# Mutational trials of a nanobody against holo-[acyl-carrier-protein] synthase

The target was bacterial holo-[acyl-carrier-protein] synthase.

Target sequence: MNFIGHGIDLVACERIRVILEKEGSPFEARVFTPAEIAYCRRKKDPVPHFAARFAAKEAYGKAMGVGLGASGDLLEVEVVHDEKGAPHLRLAGRAKELLEAAGGRAVLSLSHDGAFATASVIIFGA

Starting nanobody, numbered sequentially along its chain: QVQLQESGGGVVGPGGSLRLACAFSGRIDGINFLAWFRQTPGEERDFVAAIGVEGGRRSYGDFVEGRFTITRDNAKNTVNLQMNFLKPEDTADYYCAAYVNKGKGYSKFYWGQGTQVTVSS

Co-folded model of the target and the binder:
């Protein structure tokens, strides 16, 4: 098993709440896929779940060592849930190409508590 | 208030195809995306596909694996789901939805009544 990278990100939930509540704000649509929005908006309080997904996208960029702003679109890194409800990453576009070229597999962990959400991404190869 | 009506459901054999249509009416400002969901009895609705109103970005549920295509016809006010290579696991009620987020805490899904898809041998 070959270690490739690790990223962690911590996001203040209130930062996400303020941005999401702006009238006419495009933030939600630019950062989150419709699938992510549908998941988060089913929760009683969607903000920690949005914050965790934002953290996951940032953590992925850190784990790859290039950051998402330089390498592509936040929509290319999607948090999805499997049949057991466990979160994992689904990649598209440039992000997918880079991970596949490295022969890598990304592992995701999410958590939120109180005012913060966090994500950890580990990438390793065969 | 927006109203959504699905059609095109039915019974098909494994590997078959169906095309679902959703007609929407009424005045609605601020639609972010139009979507399809599906539901089996006793379970939560699963996300199937969506198409963004701005830019037309498409999104699909993990289980779709390239088999379904969402399209929009602005002239007819419809959103369509082409479903190919259908599996028994795709058996469900399929719902059309519109997602609106106007900011200031206003966000809402508008739902249709559903159309049944059954995939059986």
């Amino acid at each position: 098993m070959n270690f490739i990278g690790h990223g962690i990100d911590l996001v203040a939930c209130e930062r996400i709440r303020v941005i999401l509540e702006k009238e006419g704000s495009p933030f939600e649509a630019r950062v989150f896929t419709p699938a992510e929005i549908a998941y988060c908006r089913r929760k009683k309080d969607p903000v920690p779940h949005f914050a965790a997904r934002f953290a996951a996208k940032e953590a992925y960029g850190k784990a790859m060592g290039v950051g998402l702003g330089a390498s592509g679109d936040l929509l290319e890194v999607e948090v999805v849930h499997d049949e057991k409800g466990a979160p994992h990453l689904r990649l598209a576009g440039r992000a997918k190409e880079l991970l596949e070229a490295a022969g890598g597999r990304a592992v995701l962990s999410l958590s939120h508590d109180g005012a913060f959400a966090t994500a950890s991404v580990i990438i390793f190869g065969a | 208030q927006v109203q959504l009506q699905e059609s095109g459901g039915g019974v098909v054999g494994p590997g078959g195809s169906l095309r679902l249509a959703c007609a929407f009416s009424g005045r609605i400002d601020g639609i972010n995306f139009l979507a399809w969901f599906r539901q089996t009895p006793g379970e939560e609705r699963d996300f199937v596909a969506a198409i963004g109103v701005e830019g037309g970005r498409r999104s699909y549920g993990d289980f779709v694996e390239g088999r379904f295509t969402i399209t929009r016809d602005n002239a007819k006010n419809t959103v369509n789901l082409q479903m190919n290579f259908l599996k028994p696991e795709d058996t469900a009620d399929y719902y059309c939805a519109a997602y609106v987020n106007k900011g200031k805490g206003y966000s809402k899904f508008y739902w249709g009544q559903g159309t049944q898809v059954t995939v059986s041998s």

None of these binders was made or assayed; all structures and binding effects were predicted.

## Trial 1

Binder Ser59, which rested against target Pro34, was mutated to Ala, and Gly105, which grazed target Glu21, to Asn. The predictions indicated that this probably left the binder holding the target far less tightly than the starting design did. No reliable binding geometry emerged, so contacts could not explain the loss, and both mutations were dropped.

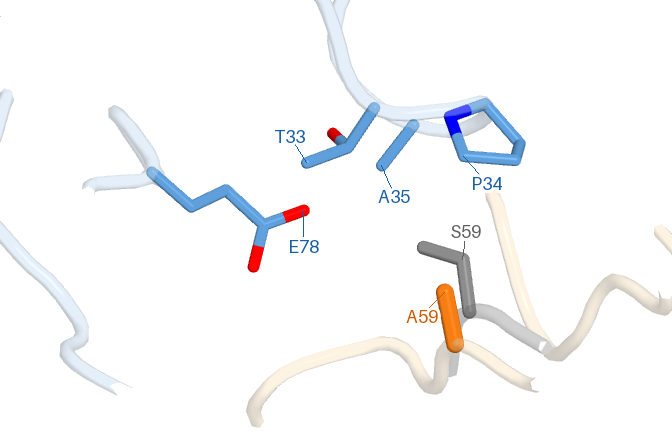
Binder Ser59 to Ala, with the old side chain gray, the new one orange, and target Thr33, Pro34, Ala35 and Glu78 blue. Dashes in these pictures mark polar contacts in a single prediction; the text counts only contacts that most of the models share.

## Trial 2

The binder mutations were Phe33 to Tyr, Tyr99 to Asp and Lys104 to Leu. Phe33 had touched target Pro34 and Ile37, and Lys104 had formed a salt bridge with target Glu23 and a backbone hydrogen bond with Glu21. Tyr99, in CDR3, had hydrogen-bonded to target Glu28 and Arg41 while lying against both and Ile37.

For this combination, predicted binding was much lower, and the starting design was retained. The variant could not be placed with confidence. Asp99 may have been unfavorable because it removed a ring and brought negative charge toward target Glu28.

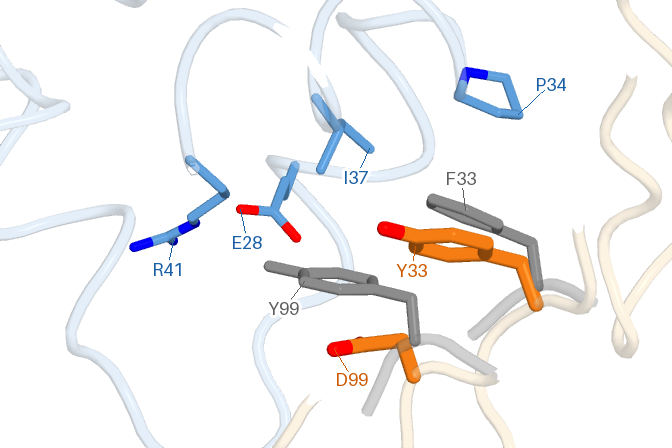
Binder Tyr99 to Asp and Phe33 to Tyr, overlaid on the earlier pose beside target Glu28, Pro34, Ile37 and Arg41.

## Trial 3

Binder Ser59, beside target Pro34, became Leu; Tyr99, spanning target Glu28 and Arg41, became Ser; and Ser107, brushing that arginine, became Gln. Given these mutations, the model expected greatly diminished binding, and none was kept. The complex was uncertain, but serine was plausibly too short to bridge the two charged residues.

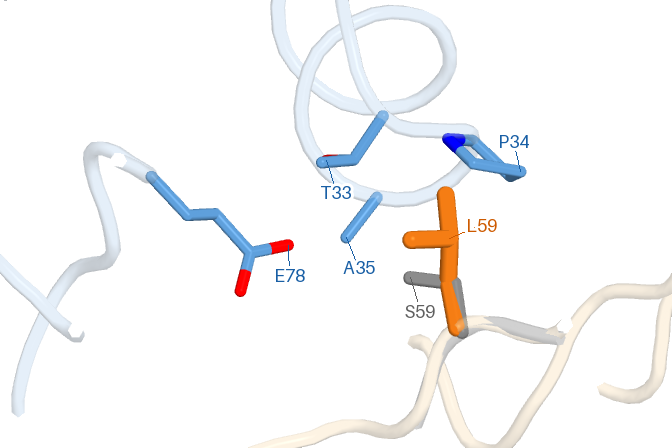
Binder Ser59 to Leu, overlaid on the earlier pose near target Thr33, Pro34 and Ala35.

## Trial 4

The binder's bridging Tyr99 was mutated to Trp, Lys102 to Leu and Gly105 to Ala. The latter two had only skimmed target Gly24 and Glu21, respectively. This variant was expected to bind much more weakly than the starting design, which remained in place. No dependable pose was found. Tryptophan preserved aromaticity, but its bulk and missing hydroxyl may have fitted poorly.

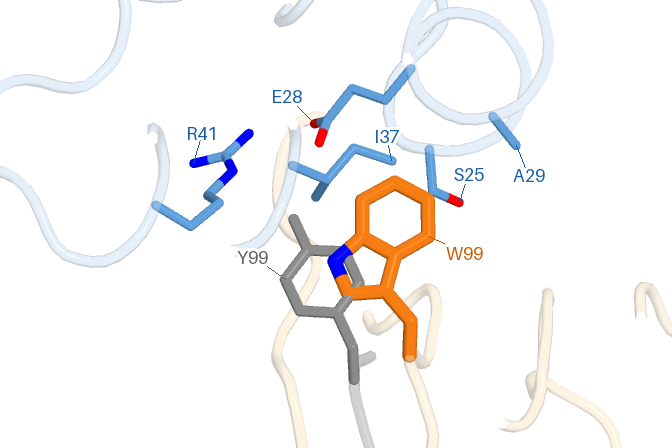
Binder Tyr99 to Trp among target Glu28, Ile37 and Arg41.

## Trial 5

The binder received Asn32 to Asp, Tyr106 to Lys and Ser107 to Ala. Asn32 and Tyr106 had lacked steady target contacts, and Ser107 had just reached target Arg41. With these in place, the modelled binder appeared to outbind the starting design, and it became the best design so far.

Asp32 hydrogen-bonded to target Ser25 despite the nearby like charge of Glu28, Ala107 settled against target Arg41, and Lys106 found no steady partner. Binder Asn101 gained contacts with target Gly24 and Ser25, while Lys104 lost those with target Glu23. The new bonding and packing may have outweighed the lost salt bridge, although no mutation was isolated.

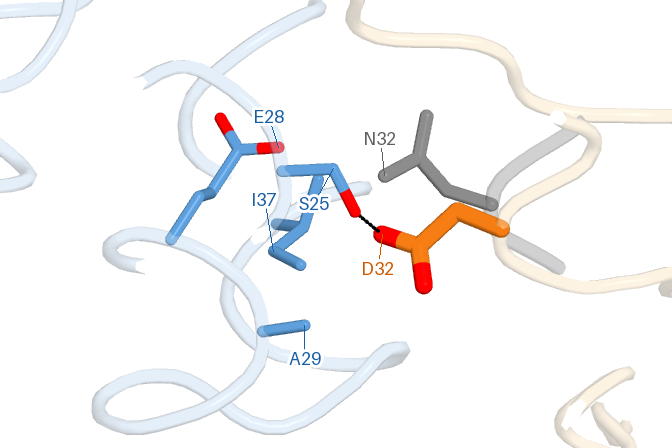
Binder Asn32 to Asp near target Ser25, Glu28 and Ala29.

## Trial 6

Binder Asp32, bonded to target Ser25, was mutated to Met, and Ala50, against target Pro34, to Ile. By prediction, the pair probably left binding far looser than in the best design so far, and it was discarded. The pose was unresolved. Methionine could not have reproduced aspartate's hydrogen bond, and branched isoleucine may have crowded the proline.

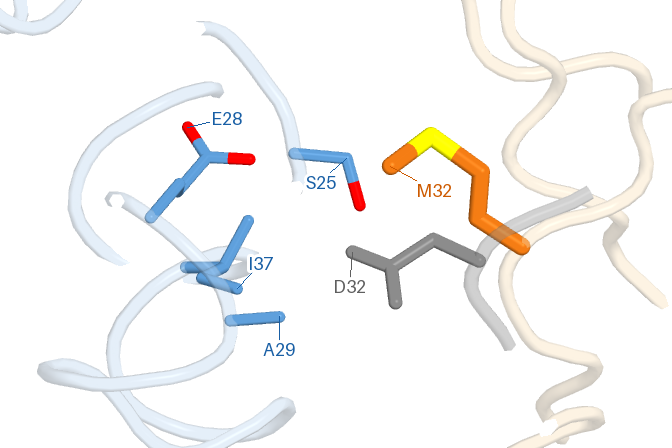
Binder Asp32 to Met, overlaid on the earlier pose near target Ser25 and Glu28.

## Trial 7

The binder mutations were Phe33 to Leu, Ser59 to Tyr and Lys102 to Tyr. Phe33 had contacted target Pro34 and Ile37, Ser59 had contacted the same proline, and Lys102 had no stable partner. For this set, predicted binding was about steady, and the best design so far stood.

Leu33 and Tyr59 both met target Pro34, while Tyr102 made no lasting contact. Target Ile37 lost its contact with binder position 33 but gained one with Phe109, which may have compensated. The proline seemed to accept more than one kind of nonpolar surface.

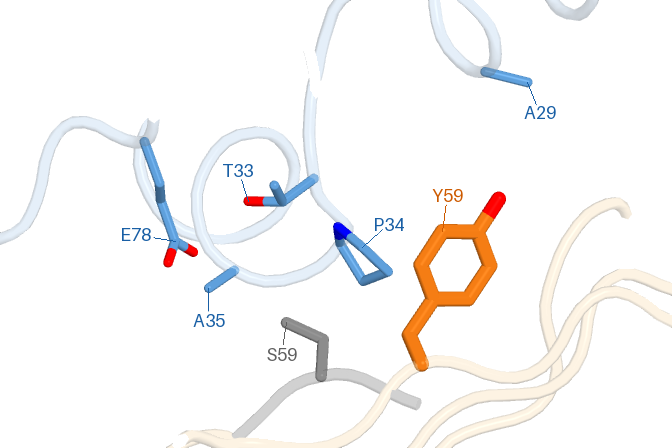
Binder Ser59 to Tyr beside target Thr33, Pro34 and Ala35.

## Trial 8

Binder Ser59, on target Pro34, became Ala; Tyr99, linking target Glu28 and Arg41, became His; and Lys104, backbone-bonded to target Glu21, became Ser. Given these changes, the model expected sharply diminished binding, so they were set aside. No trustworthy arrangement emerged, though the shorter histidine may have been unable to reach both of tyrosine's partners.

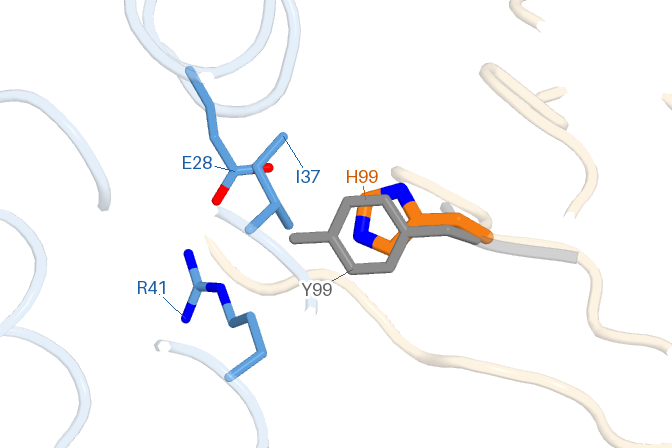
Binder Tyr99 to His, overlaid on the earlier pose with target Glu28, Ile37 and Arg41.

## Trial 9

Binder Phe33, against target Pro34 and Ile37, was mutated to Tyr, and Asn101 to Leu. Asn101 had lain along target Gly24 and Ser25, hydrogen-bonding to the Ser25 backbone and to Glu28. Binding was expected to be far weaker than that of the best design so far, and neither mutation was retained. The geometry was uncertain, but leucine's lack of a polar group may have mattered.

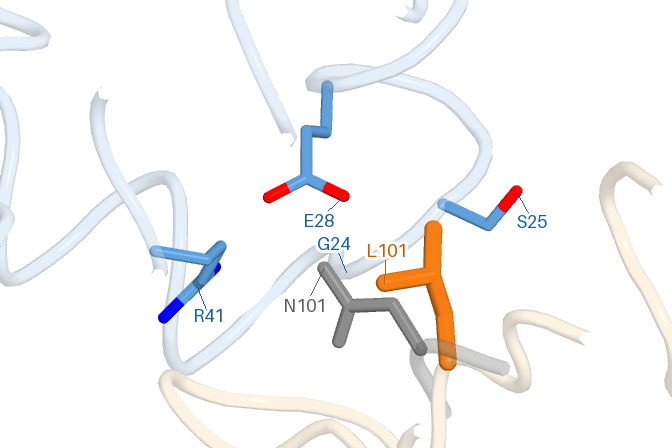
Binder Asn101 to Leu, overlaid on the earlier pose near target Gly24, Ser25 and Glu28.

## Trial 10

Binder Arg57, which leaned on target Leu75, was mutated to Val, and Asn101, which engaged target Gly24, Ser25 and Glu28, to Tyr. With both in place, the binder appeared in the model to outbind the best design so far, and replaced it.

Tyr101 still lay over target Gly24 and Ser25 and now hydrogen-bonded to the Leu20 backbone, whereas Val57 only grazed target Pro34. The binder backbone gained a hydrogen bond from Gly105 to target Arg41 and lost one from Lys104 to target Glu21. Tyrosine's flat ring and polar tip may have suited this target loop, though its effect was not separated from valine's.

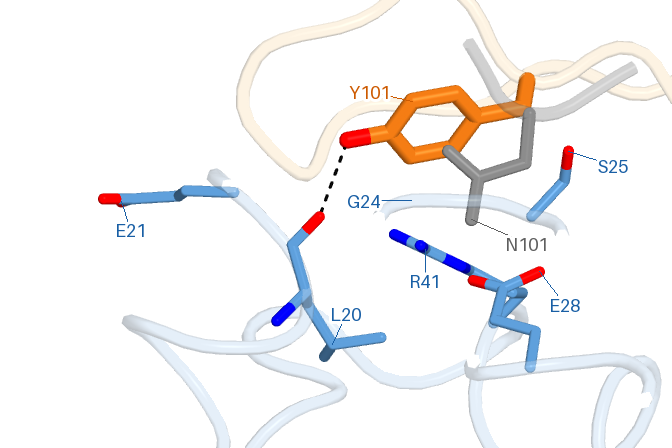
Binder Asn101 to Tyr beside target Leu20, Gly24, Ser25 and Glu28.

## Trial 11

The binder mutations were Tyr99 to Met, Lys104 to Asn and Gly105 to His. Tyr99 had bonded to target Glu28 and Arg41, Lys104 had brushed target Glu21, and the Gly105 backbone had bonded to target Arg41. In the model, these probably left the binder far less tightly bound, and they were dropped. No pose was reliable, but both hydrogen bonds to the arginine may have been disturbed.

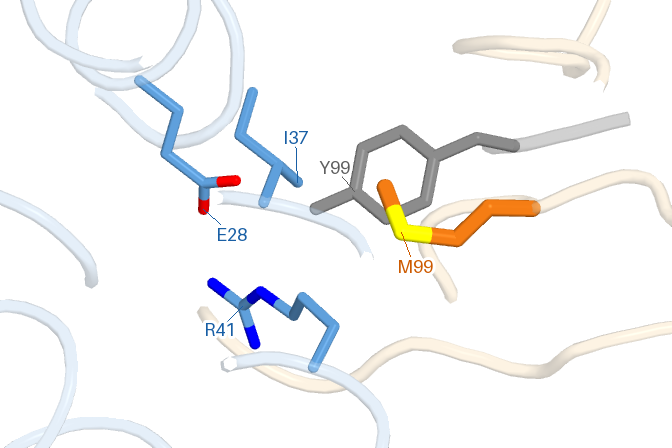
Binder Tyr99 to Met among target Glu28, Ile37 and Arg41.

## Trial 12

Binder Gly52, which lacked a steady contact, was mutated to Tyr, Val57 back to Arg, and Lys104 to Gly. The latter two had lightly touched target Pro34 and Glu21, respectively. For this combination, predicted binding was higher, and all three mutations were carried forward.

Tyr52 covered target Ala29 and Pro34, and Arg57 hydrogen-bonded to the target's Ala29 backbone instead of returning to Leu75. Gly104 remained marginal, and a few contacts were lost, including that of binder Phe47 with target Ala38. The new ring plausibly filled unused space, with arginine securing it alongside.

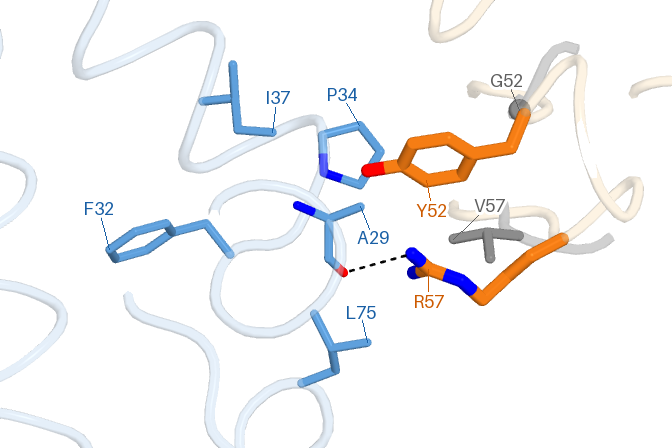
Binder Gly52 to Tyr and Val57 to Arg near target Ala29, Pro34 and Leu75.

## Trial 13

Binder Tyr52, on target Ala29 and Pro34, became Phe; Tyr99, bridging target Glu28 and Arg41, became His; and Gly105, backbone-bonded to that arginine, became Ala. Given these mutations, the model expected greatly diminished binding, and none was adopted.

Phe52 retained only the proline. His99 kept target Glu28 and Ile37, but neither it nor Ala105 held target Arg41. Binder Asp32 and Arg57 also lost their hydrogen bonds, suggesting a disturbance spread across the interface.

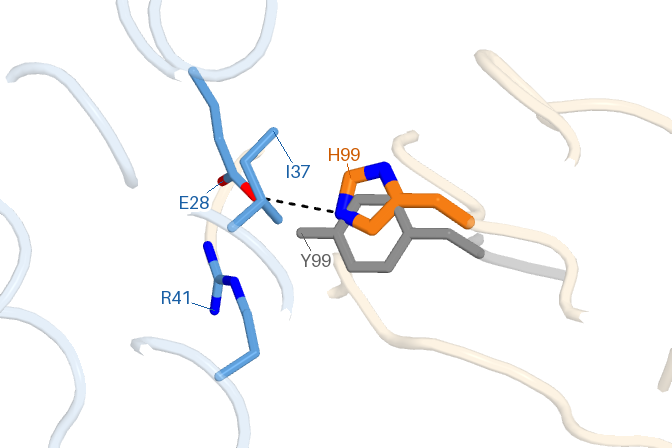
Binder Tyr99 to His beside target Glu28, Ile37 and Arg41.

## Trial 14

Binder Phe33, touching target Pro34 and Ile37, was mutated to Tyr, and Tyr99, between target Glu28 and Arg41, to Lys. This variant was expected to bind more weakly than the best design so far, which was retained.

Tyr33 preserved its packing and added a hydrogen bond to the target's Pro34 backbone. Lys99 formed a salt bridge with target Glu28 but sat close to the positive Arg41. Repulsion there may have outweighed the gains, whereas neutral tyrosine had satisfied both charges.

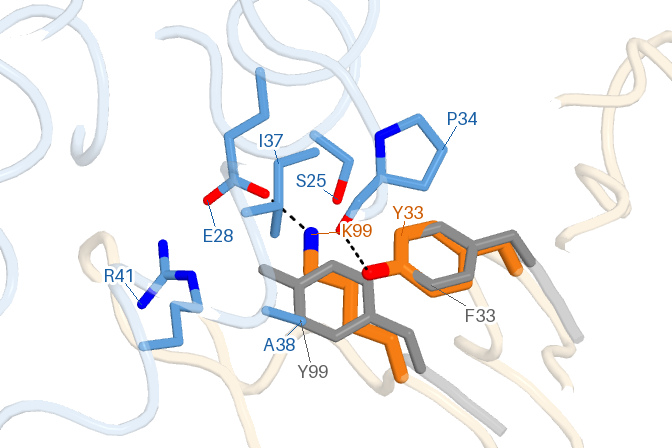
Binder Tyr99 to Lys and Phe33 to Tyr with target Glu28, Pro34, Ile37 and Arg41.

## Trial 15

Binder Tyr52, covering target Ala29 and Pro34, was mutated to Asp, and Gly105, bonded to target Arg41, to Ser. With these in place, the modelled binder appeared to fall far short of the best design so far, and both were rejected.

Asp52 scarcely reached the proline, and Ser105 met target Glu21 instead of Arg41. Binder Asp32 and Arg57 again lost their hydrogen bonds. New backbone bonds to target Leu20 and Gly24 apparently could not offset these losses, and a small charged residue likely suited the nonpolar patch poorly.

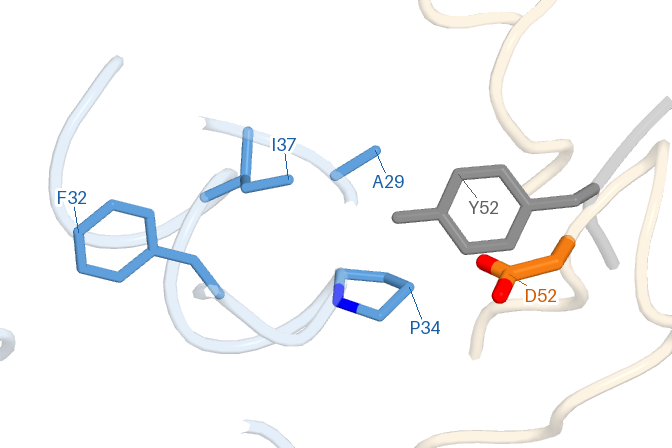
Binder Tyr52 to Asp near target Ala29, Phe32, Pro34 and Ile37.

## What the predictions favored

The best design overall came from trial 12 and was predicted to bind far better than the start. It carried Asn32 to Asp, Gly52 to Tyr, Asn101 to Tyr, Lys104 to Gly, Tyr106 to Lys and Ser107 to Ala.

Final sequence: QVQLQESGGGVVGPGGSLRLACAFSGRIDGIDFLAWFRQTPGEERDFVAAIYVEGGRRSYGDFVEGRFTITRDNAKNTVNLQMNFLKPEDTADYYCAAYVYKGGGKAKFYWGQGTQVTVSS

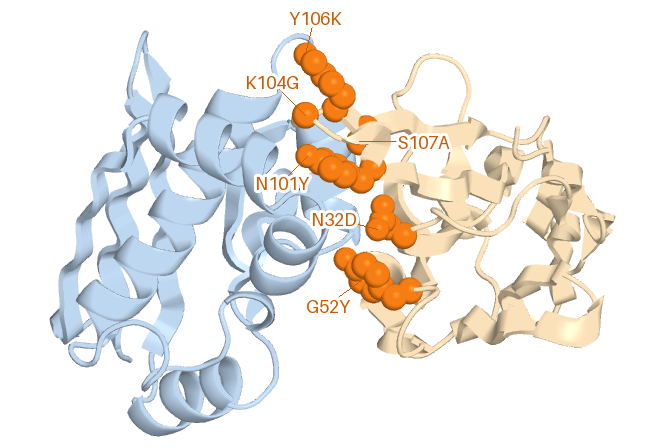
The final complex, with the target pale blue, the binder pale orange and side chains differing from the start as orange spheres.

Because mutations always came in groups, preferences at single positions remained inferences. The predictions favored tyrosine at binder position 99, with its ring on target Ile37 and its hydroxyl between Glu28 and Arg41. They also favored nonpolar cover around target Pro34 from binder Phe33, Phe47, Ala50 and Tyr52, although Leu33 with Tyr59 was tolerated.

Around this core, the favored binder offered hydrogen bonds from Asp32 to target Ser25, and from Arg57 and Tyr101 to the target backbone. Small binder residues, Gly105 and Ala107, met target Arg41. Binder Phe37 and Phe109 covered target Ala38, and binder Glu44 paired with target Arg42.

The predictions disfavored every variant that replaced binder Tyr99 or Gly105, as well as combinations that put Met at 32, Tyr at 33, Ile at 50, Phe or Asp at 52, or Leu at 101.